The binder covers a surface of a bacterial DUF86 domain-containing protein formed by neighboring helices and the loop that joins them, where exposed hydrophobic side chains lie among charged ones. Every statement about binding here rests on computed structures and outcomes, with no experimental measurement behind it.

Target sequence: MELTEKLKHLEENINILRQIKQSVTLDELKVNKRYEWEVRYGLLESIQVVIDIACKLSSQYNLGNPKNYKACVKLLQEHGYLSNTVAENVIGMVGLRNLLVHEYIEIDEEKLYHFLDRLDDFISFALEMKDHL

The starting design, a 77-residue helical minibinder: SLFDVAMKFAARQGDYVSDLLADLVARARADYERVGGPSELARHVVGILKDNLDEEDDPDDEVKQDLRAKIAEYEAQ

Structure prediction before any mutation:
């Protein structure tokens, strides 16, 4: 999948997550497991697309030999492809992804729901990446 | 202890992760103490801790090195 197509996919996912935030309350999320699945999977997939873009760009520009997802992001930051603020947020997303992939661990629904208030962080990443495509 | 070091590590993980990871560590500690040893929940939380311990970490980071040692001790039980 081309990087431009991956960025479009990310923006589409974020739009879906925004629609969920607008139509589903915290109380509804707490009592309807299907909404929780939608939020968890939507966030997980969106973070994975961010990681895929970051690691692919790091490789295409031959910036280094990263050994993990956070290293991909740090290479982009160090070489000026990401601002410090966006890079720090994306490193946080990698950490959240590491929690979300553990299906057997209950995550506080209120904390999960409030990540829908951080969707602009994904858009900021996409905007900074478009400058370098 | 493992859980004391893990809590210090969790506090350093930033806005997305710190509170969630600290909660998981606290629950893992409670479950370990209730069972009197390794438990399913504690094992899963150790896995999450390992996922968040990068091999690209600063070698002088004492908290991360201590956590790696404590995880190794825990897994040897």
């Amino acid at each position: 999948m081309e990087l431009t197509e991956k960025l479009k996919h990310l923006e589409e996912n974020i739009n879906i997550l925004r629609q969920i935030k607008q139509s589903v309350t915290l109380d509804e999320l707490k009592v309807n497991k299907r909404y929780e699945w939608e939020v968890r999977y939507g966030l997980l997939e969106s973070i994975q697309v961010v990681i895929d873009i970051a690691c692919k760009l790091s490789s295409q520009y031959n910036l280094g030999n990263p050994k993990n997802y956070k290293a991909c992001v740090k290479l982009l930051q160090e070489h000026g492809y990401l601002s410090n603020t966006v890079a720090e947020n994306v490193i946080g997303m990698v950490g959240l992804r590491n929690l979300l992939v553990h299906e057997y661990i209950e995550i506080d629904e209120e904390k999960l729901y409030h990540f829908l208030d951080r969707l602009d962080d994904f858009i900021s990443f996409a905007l900074e990446m478009k400058d370098h495509l | 202890s493992l859980f004391d070091v893990a809590m210090k590590f969790a506090a350093r993980q930033g806005d997305y992760v710190s509170d969630l990871l600290a909660d998981l560590v606290a629950r893992a500690r409670a479950d370990y103490e209730r069972v009197g040893g390794p438990s399913e929940l504690a094992r899963h939380v150790v896995g999450i801790l390992k996922d968040n311990l990068d091999e690209e970490d600063d070698p002088d980071d004492e908290v991360k090195q201590d956590l790696r040692a404590k995880i190794a001790e825990y897994e040897a039980q």

The binder meets this surface through a loop carrying Tyr16 and Val17 and through its second and third helices. All substitutions are in the binder, and each variant is compared with the baseline, the best design up to that point.

The first variant is D54N/E56D. Asp54, late in helix 3, lies against target Asn68 and Lys70, and Glu56, in the following loop, against target Lys67. Predicted binding shows no clear shift, and the baseline stays. Asn54 only grazes Asn68 and Asp56 has no lasting contact, while the binder's Glu55 gains hydrogen bonds to the backbone of target Tyr69 and Lys70, possibly offsetting the losses.

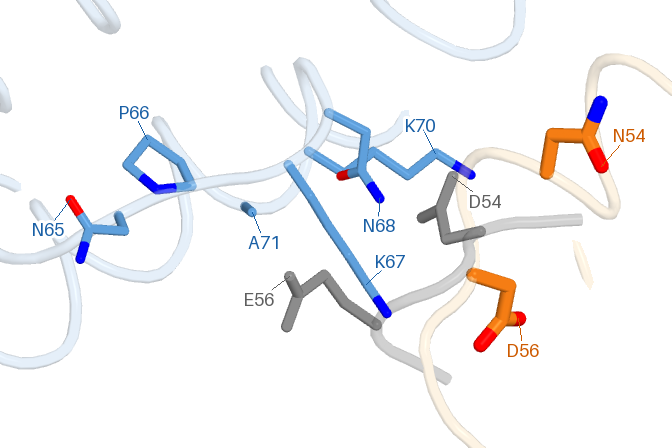
D54N/E56D near target Lys67, Asn68 and Lys70, with old side chains gray, new ones orange and target residues blue. Each close-up shows one of several predicted models, with close polar atoms joined by dashes; a bond that most other predictions lack is treated as absent in the text.

Y16L/N52L/E56W replaces Tyr16, which spans target Asn89, Gly92, Met93, Phe115 and Arg118 and hydrogen-bonds to Asp121. It also changes Asn52, loosely placed near target Gly95, Asn98 and Leu99, and Glu56, beside Lys67. The variant is expected to weaken binding. Leu52 settles against Gly95 and Asn98, and Trp56 brushes Lys70, but Leu16 no longer reaches Asn89, Met93 or Asp121. Losing the tyrosine's ring and hydroxyl is a plausible cause.

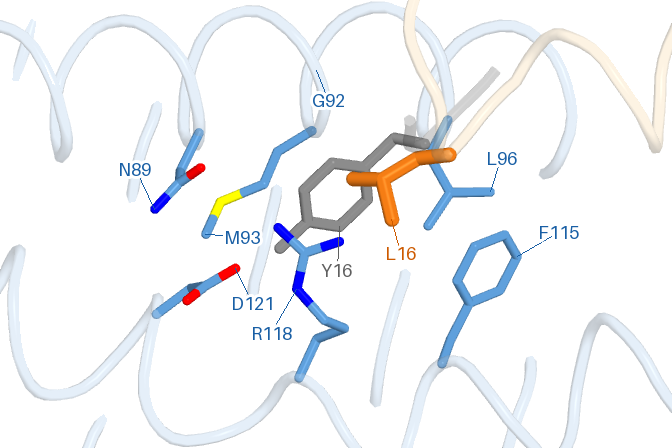
Y16L among target Asn89, Gly92, Met93, Phe115, Arg118 and Asp121.

H44Q/N52Q alters two helix 3 residues: His44, which rests on target Ile105, and the loosely engaged Asn52. Under this pair, modelled affinity rises, and the variant becomes the baseline. Gln44 keeps the Ile105 contact, while Gln52 lies against target Gly95 and hydrogen-bonds to its backbone. The extra methylene may let position 52 span a gap that asparagine leaves open, although the two substitutions are not separated.

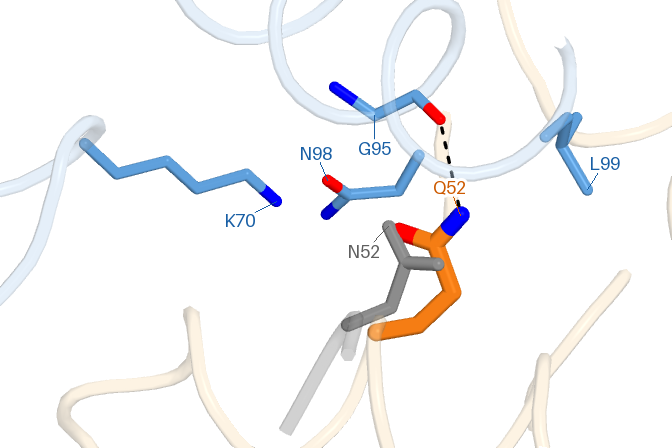
N52Q beside target Gly95, Asn98 and Leu99.

A28G removes a helix 2 methyl group that has no lasting contact with the target. The predicted effect on binding is negligible, and alanine is retained. Gly28 is likewise out of contact, consistent with a position that contributes little to the interface.

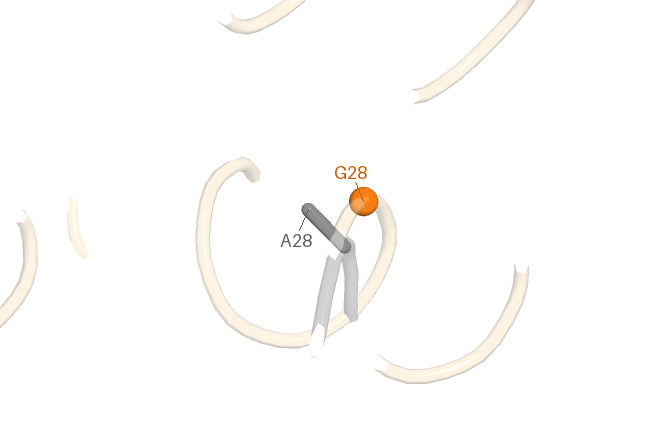
A28G, with no target residue near enough to be drawn.

R27N/Q44R changes Arg27, which hydrogen-bonds to the backbone of target Glu106, and Gln44, which contacts target Ile105. Binding is predicted to weaken sharply. The modelled placement of the binder is too uncertain for new contacts to be assigned. Asparagine may be too short to reach the target loop, or arginine may crowd it at position 44.

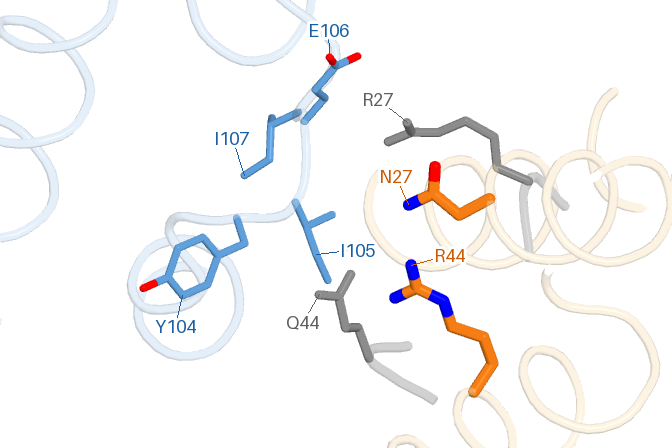
R27N/Q44R laid onto the baseline's pose, near target Tyr104, Ile105, Glu106 and Ile107.

In A30K/Q52L/K64V, only Gln52 starts at the interface, bonded to the backbone of target Gly95. Computed affinity moves upward, and all three substitutions enter the baseline. Lys30 and Val64 stay clear of the target, while Leu52 trades the hydrogen bond for packing across Gly95, Asn98 and Leu99. Glycine leaves an open patch on a helix that a nonpolar side chain can cover, which makes Leu52 the likeliest contributor, though it is not tested alone. Its earlier appearance in a weaker variant came alongside the loss of Tyr16.

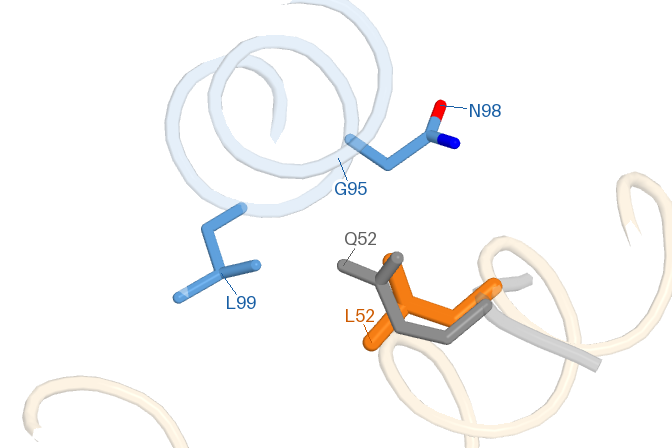
Q52L facing target Gly95, Asn98 and Leu99.

L24Y/E55A replaces Leu24, which touches target Ile105, and Glu55, which lies along target Asn68, Tyr69 and Val94 and hydrogen-bonds to the backbone of Tyr69 and Lys70. The predicted direction for binding is downward, so the baseline holds. Tyr24 reaches Leu99 as well as Ile105, but Ala55 makes only glancing contacts. A carboxylate suits the free backbone NH groups at the start of a helix, and its removal may outweigh any added packing.

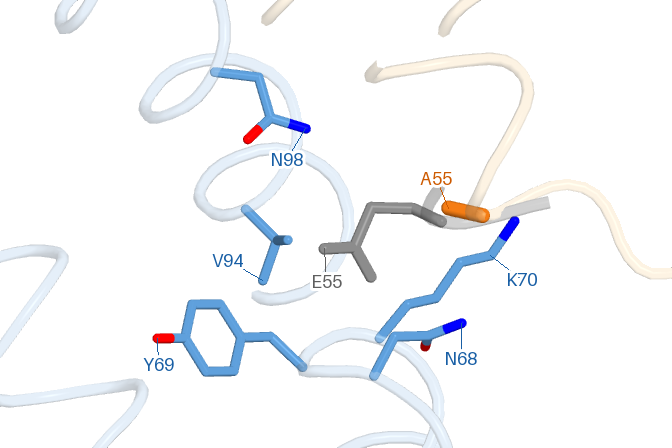
E55A near target Asn68, Tyr69, Lys70 and Val94.

L21M/I48A/E55R changes Leu21, which grazes target Leu99; Ile48, which sits against target Leu99, His102 and Ile105; and the backbone-bonded Glu55. The variant is expected to bind far more weakly. Met21 gains contact with Leu99, but Ala48 retains only His102. Arg55 bonds to Asn68 through backbone, loses the glutamate's hydrogen bonds and brings a positive charge close to target Arg97. Lost packing and charge repulsion probably compound each other.

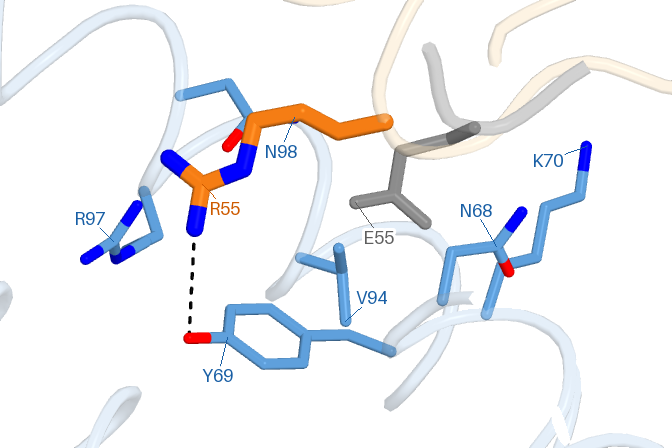
E55R near target Asn68, Tyr69, Lys70 and Arg97.

Y16M/D51S/E55K removes Tyr16 from its site between the target helices and Glu55 from the backbone of target Tyr69 and Lys70. It also replaces Asp51, which touches target Asn98 and hydrogen-bonds to His102. Modelled affinity falls steeply. No reliable arrangement of the complex emerges, so the new contacts are unknown. Disrupting several anchoring points at once could explain the result, but their shares cannot be separated.

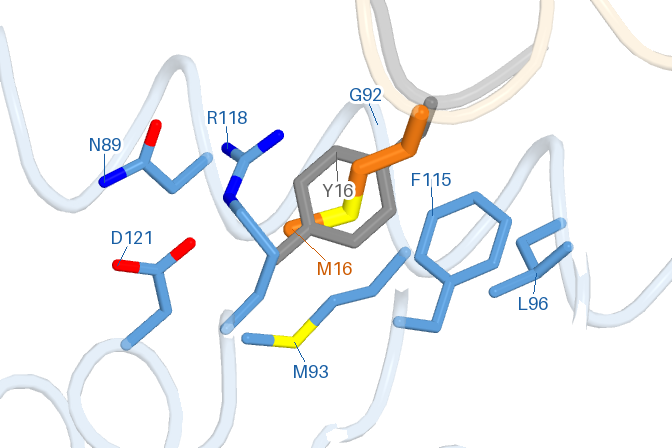
Y16M with target Gly92, Met93, Leu96, Phe115, Arg118 and Asp121.

L24I/I48E changes Leu24, next to target Ile105, and Ile48, against target Leu99, His102 and Ile105. The prediction is for weaker binding. Both new residues keep those partners, and Glu48 adds a hydrogen bond to the Leu99 backbone, while the binder's Leu52 loses touch with Leu99. Placing a carboxylate among nonpolar groups at the end of a helix may cost more than the bond returns, though Ile24 could also contribute.

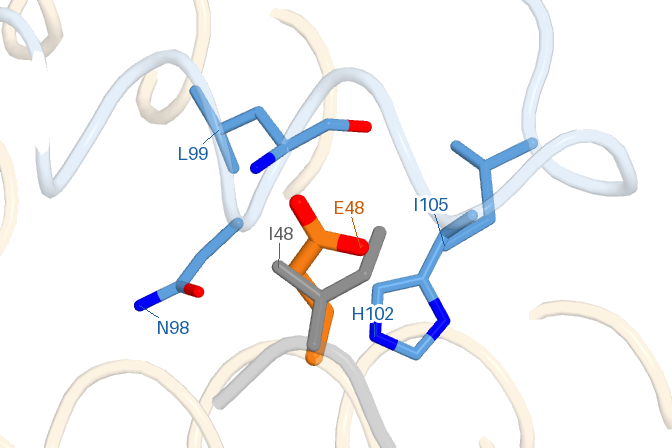
I48E beside target Asn98, Leu99, His102 and Ile105.

D54Q replaces Asp54, which in this baseline makes a backbone hydrogen bond with target Asn68. Binding is expected to be essentially unchanged, and the substitution is not adopted. Gln54 keeps the same bond, suggesting that the side chain matters little here.

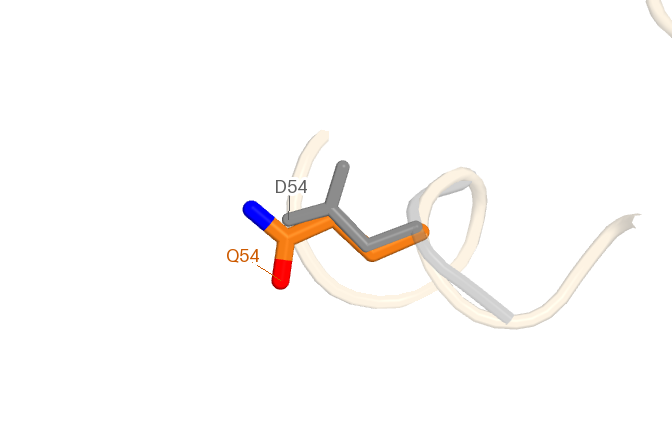
D54Q, shown without target residues because none lies close enough to be drawn.

V17A/L21I/E56A alters Val17, which covers target Gly95 and Leu99; Leu21, at the edge of Leu99; and Glu56, lightly touching target Asn68 and Lys70. Under these substitutions, computed affinity drops greatly. Ala17 keeps only Gly95, Ile21 leaves the interface, and Ala56 merely skims Asn68. The binder's Leu52 also loses Leu99, so thinner coverage of that leucine is a likely factor, although Leu24 gains contact with it.

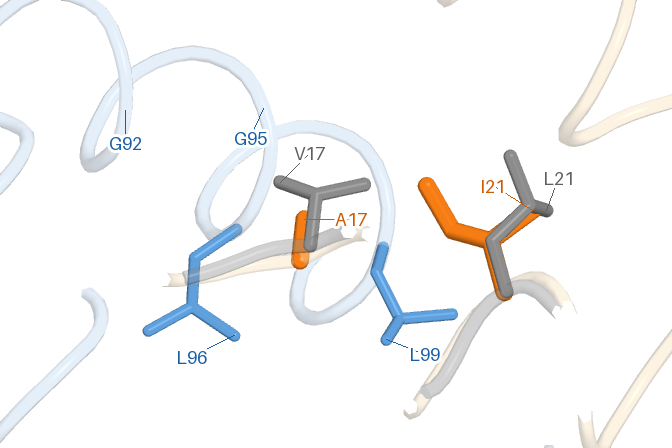
V17A/L21I near target Gly92, Gly95, Leu96 and Leu99.

Q44H/L52N restores the starting residues in place of Gln44, against target Tyr104 and Ile105, and Leu52, across target Gly95, Asn98 and Leu99. Predicted binding declines. His44 keeps both partners, whereas Asn52 only skirts the patch that leucine covers. This supports, without isolating, a preference for a larger, less polar side chain at position 52.

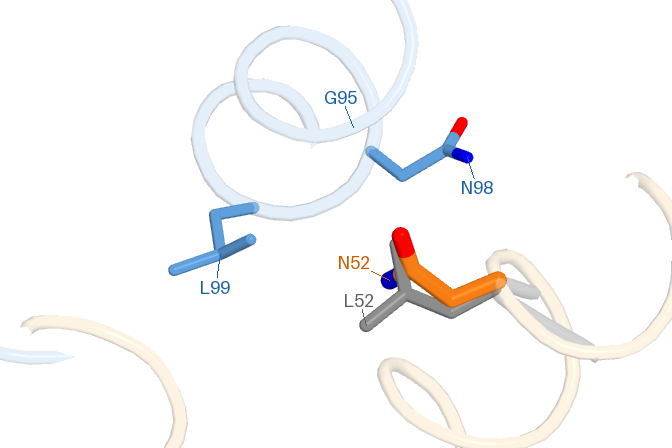
L52N opposite target Gly95, Asn98 and Leu99.

E55D/D57R shortens Glu55, bonded to the backbone of target Tyr69 and Lys70, and reverses the charge of Asp57, which forms a salt bridge with target Lys74. The variant is expected to weaken binding. Asp55 keeps the Tyr69 bond and adds one to Asn98, but loses the Lys70 bond and the Val94 contact. Arg57 pairs with target Glu88 yet sits close to the like-charged Lys74. Either the shorter reach or the repulsion could be responsible.

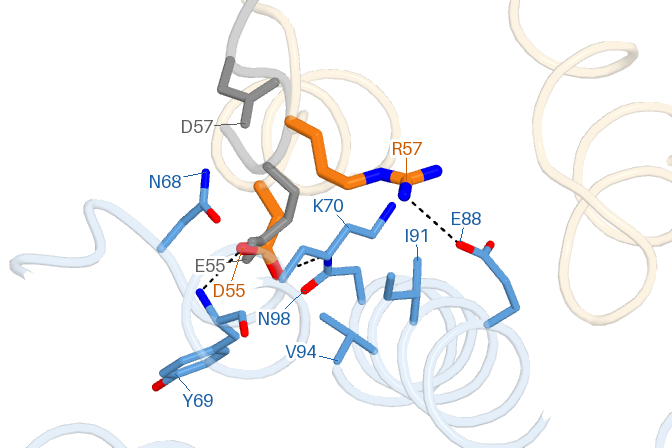
E55D/D57R near target Tyr69, Lys70, Glu88, Val94 and Asn98.

I48K replaces Ile48, which makes nonpolar contacts with target Leu99, His102 and Ile105. Modelled affinity increases, and Lys48 joins the baseline. The lysine still lies against Leu99 and Ile105, and it hydrogen-bonds to the backbone of target Leu99, Val101 and Glu103. Its hydrocarbon stem appears to stand in for isoleucine while its amine caps the carbonyls exposed where the target helix ends, a role that alanine and glutamate are poorly suited to fill. Nearby, the binder's Arg43 gains a salt bridge with Glu103, while Asp51 loses its bond to His102.

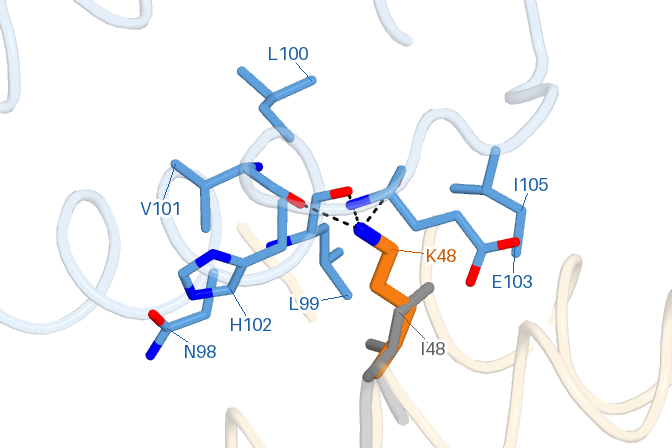
I48K with target Leu99, Val101, His102, Glu103 and Ile105.

D19P/L24K changes two helix 2 residues: Asp19, against target Lys111, and Leu24, against target Ile105 and Ile107. The predicted change in binding is strongly downward. Pro19 still touches Lys111, but Lys24 abandons both isoleucines for a salt bridge with Glu103. The binder's Arg27 and Arg43 lose their links to Glu106 and Glu103, respectively. The new ion pair seems a poor exchange for these contacts, and proline may also disturb the helix.

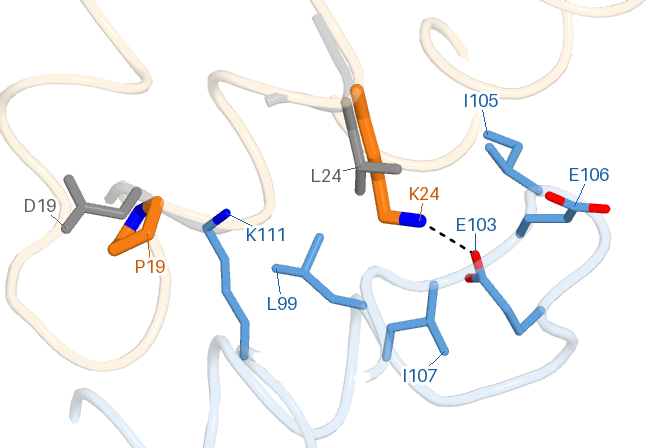
D19P/L24K near target Glu103, Ile105, Ile107 and Lys111.

V17W/D54Q enlarges Val17, which sits over target Gly95, and replaces Asp54, backbone-bonded to target Asn68. This pair is expected to reduce binding. Gln54 keeps its bond, and Trp17 spreads over Gly92, Gly95 and Leu99, hydrogen-bonding to the Gly92 backbone, while the binder's Tyr16 loses target Leu96. Because D54Q alone is neutral on the previous baseline, tryptophan is the likelier cause, perhaps because its bulk shifts the neighboring tyrosine.

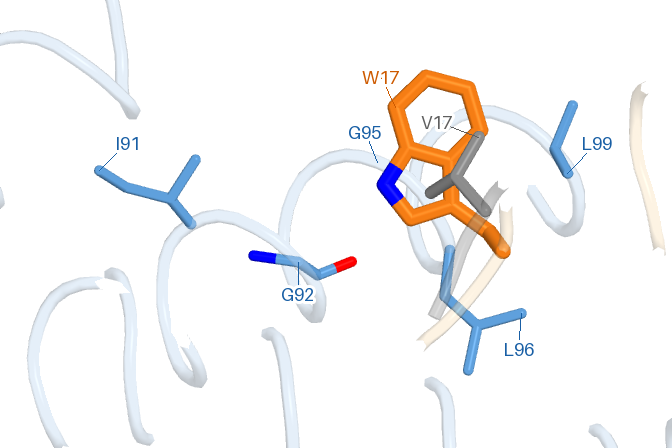
V17W over target Gly92, Gly95, Leu96 and Leu99.

D15E/K48I/D54N changes Asp15, salt-bridged to target Arg118; Lys48, bonded to the backbone of target Leu99, Val101 and Glu103; and Asp54, linked to target Asn68. Under these changes, computed affinity decreases. Glu15 and Asn54 preserve their interactions, but Ile48 offers only packing, and the binder's Arg43 loses Glu103. The result mirrors I48K and points to the lysine's hydrogen bonds as the main loss.

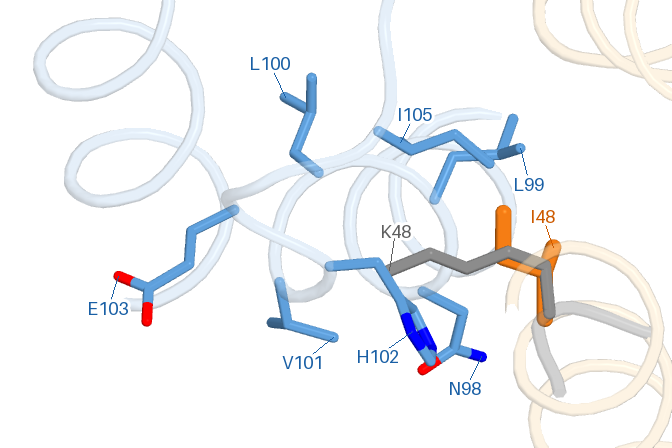
K48I beside target Leu99, Val101, His102, Glu103 and Ile105.

D19Y/L24T replaces Asp19, next to target Lys111, and Leu24, against target Ile105 and Ile107. Predicted binding is much weaker. Tyr19 maintains the Lys111 contact, but Thr24 reaches neither isoleucine, and the binder's Leu41 and Leu52 lose Ile105 and Leu99, respectively. New salt bridges from Asp23 to target Lys111 and from Arg27 to target Glu106 apparently do not make up for the lost hydrophobic packing.

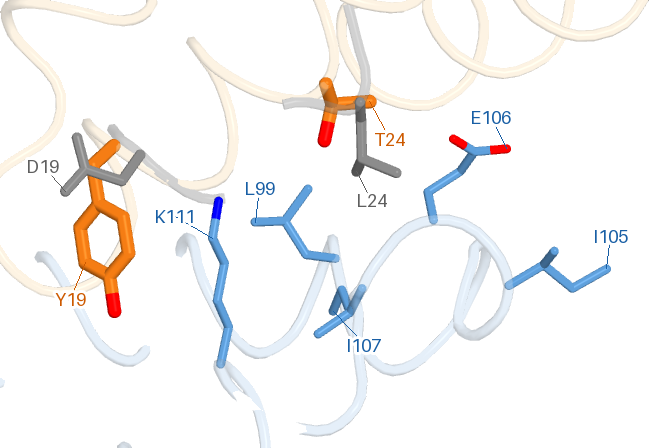
D19Y/L24T near target Leu99, Ile105, Glu106, Ile107 and Lys111.

The best design overall is the baseline established by I48K, carrying A30K/H44Q/I48K/N52L/K64V relative to the start. It is predicted to bind far better than the starting design, and its interface is modelled with confidence.

Final sequence: SLFDVAMKFAARQGDYVSDLLADLVARARKDYERVGGPSELARQVVGKLKDLLDEEDDPDDEVVQDLRAKIAEYEAQ

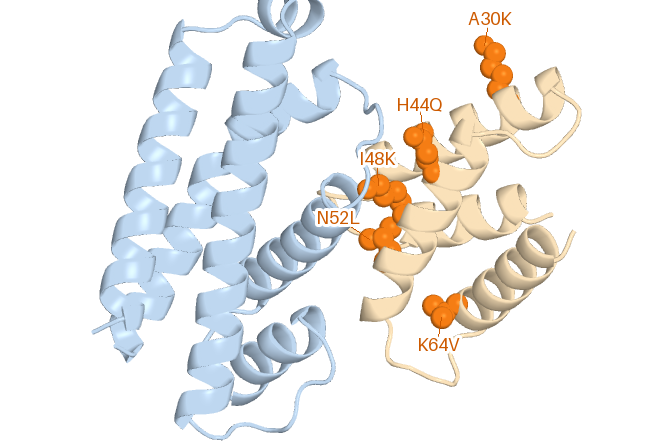
The final complex, with the target pale blue, the binder pale orange and the side chains that differ from the start as orange spheres.

For this target, the predictions favor a hydrophobic center bordered by polar groups that reach the target's backbone. The center uses binder Leu52 over target Gly95, Asn98 and Leu99, a modestly sized Val17 over Gly95, and Leu20 and Leu24 against the patch formed by target Leu99, Ile105 and Ile107. At one side, binder Tyr16 supplies an aromatic ring between the target helices and a hydroxyl for Asp121. The favored backbone partners are a long, positive side chain at position 48, where the Leu99 helix ends; glutamate at position 55, where the Tyr69 helix begins; and Arg27, reaching target Glu106. Of these, Lys48 has the most direct support, since the others are tested only in combination. Positions 28 and 54 appear tolerant of the substitutions tried.

The predictions disfavor variants with small or charged residues at position 24, alanine or tryptophan at 17, a nonaromatic residue at 16, alanine or glutamate at 48, and a shortened or positive side chain at 55. Added salt bridges at the rim do not rescue modelled binding when the central packing is lost.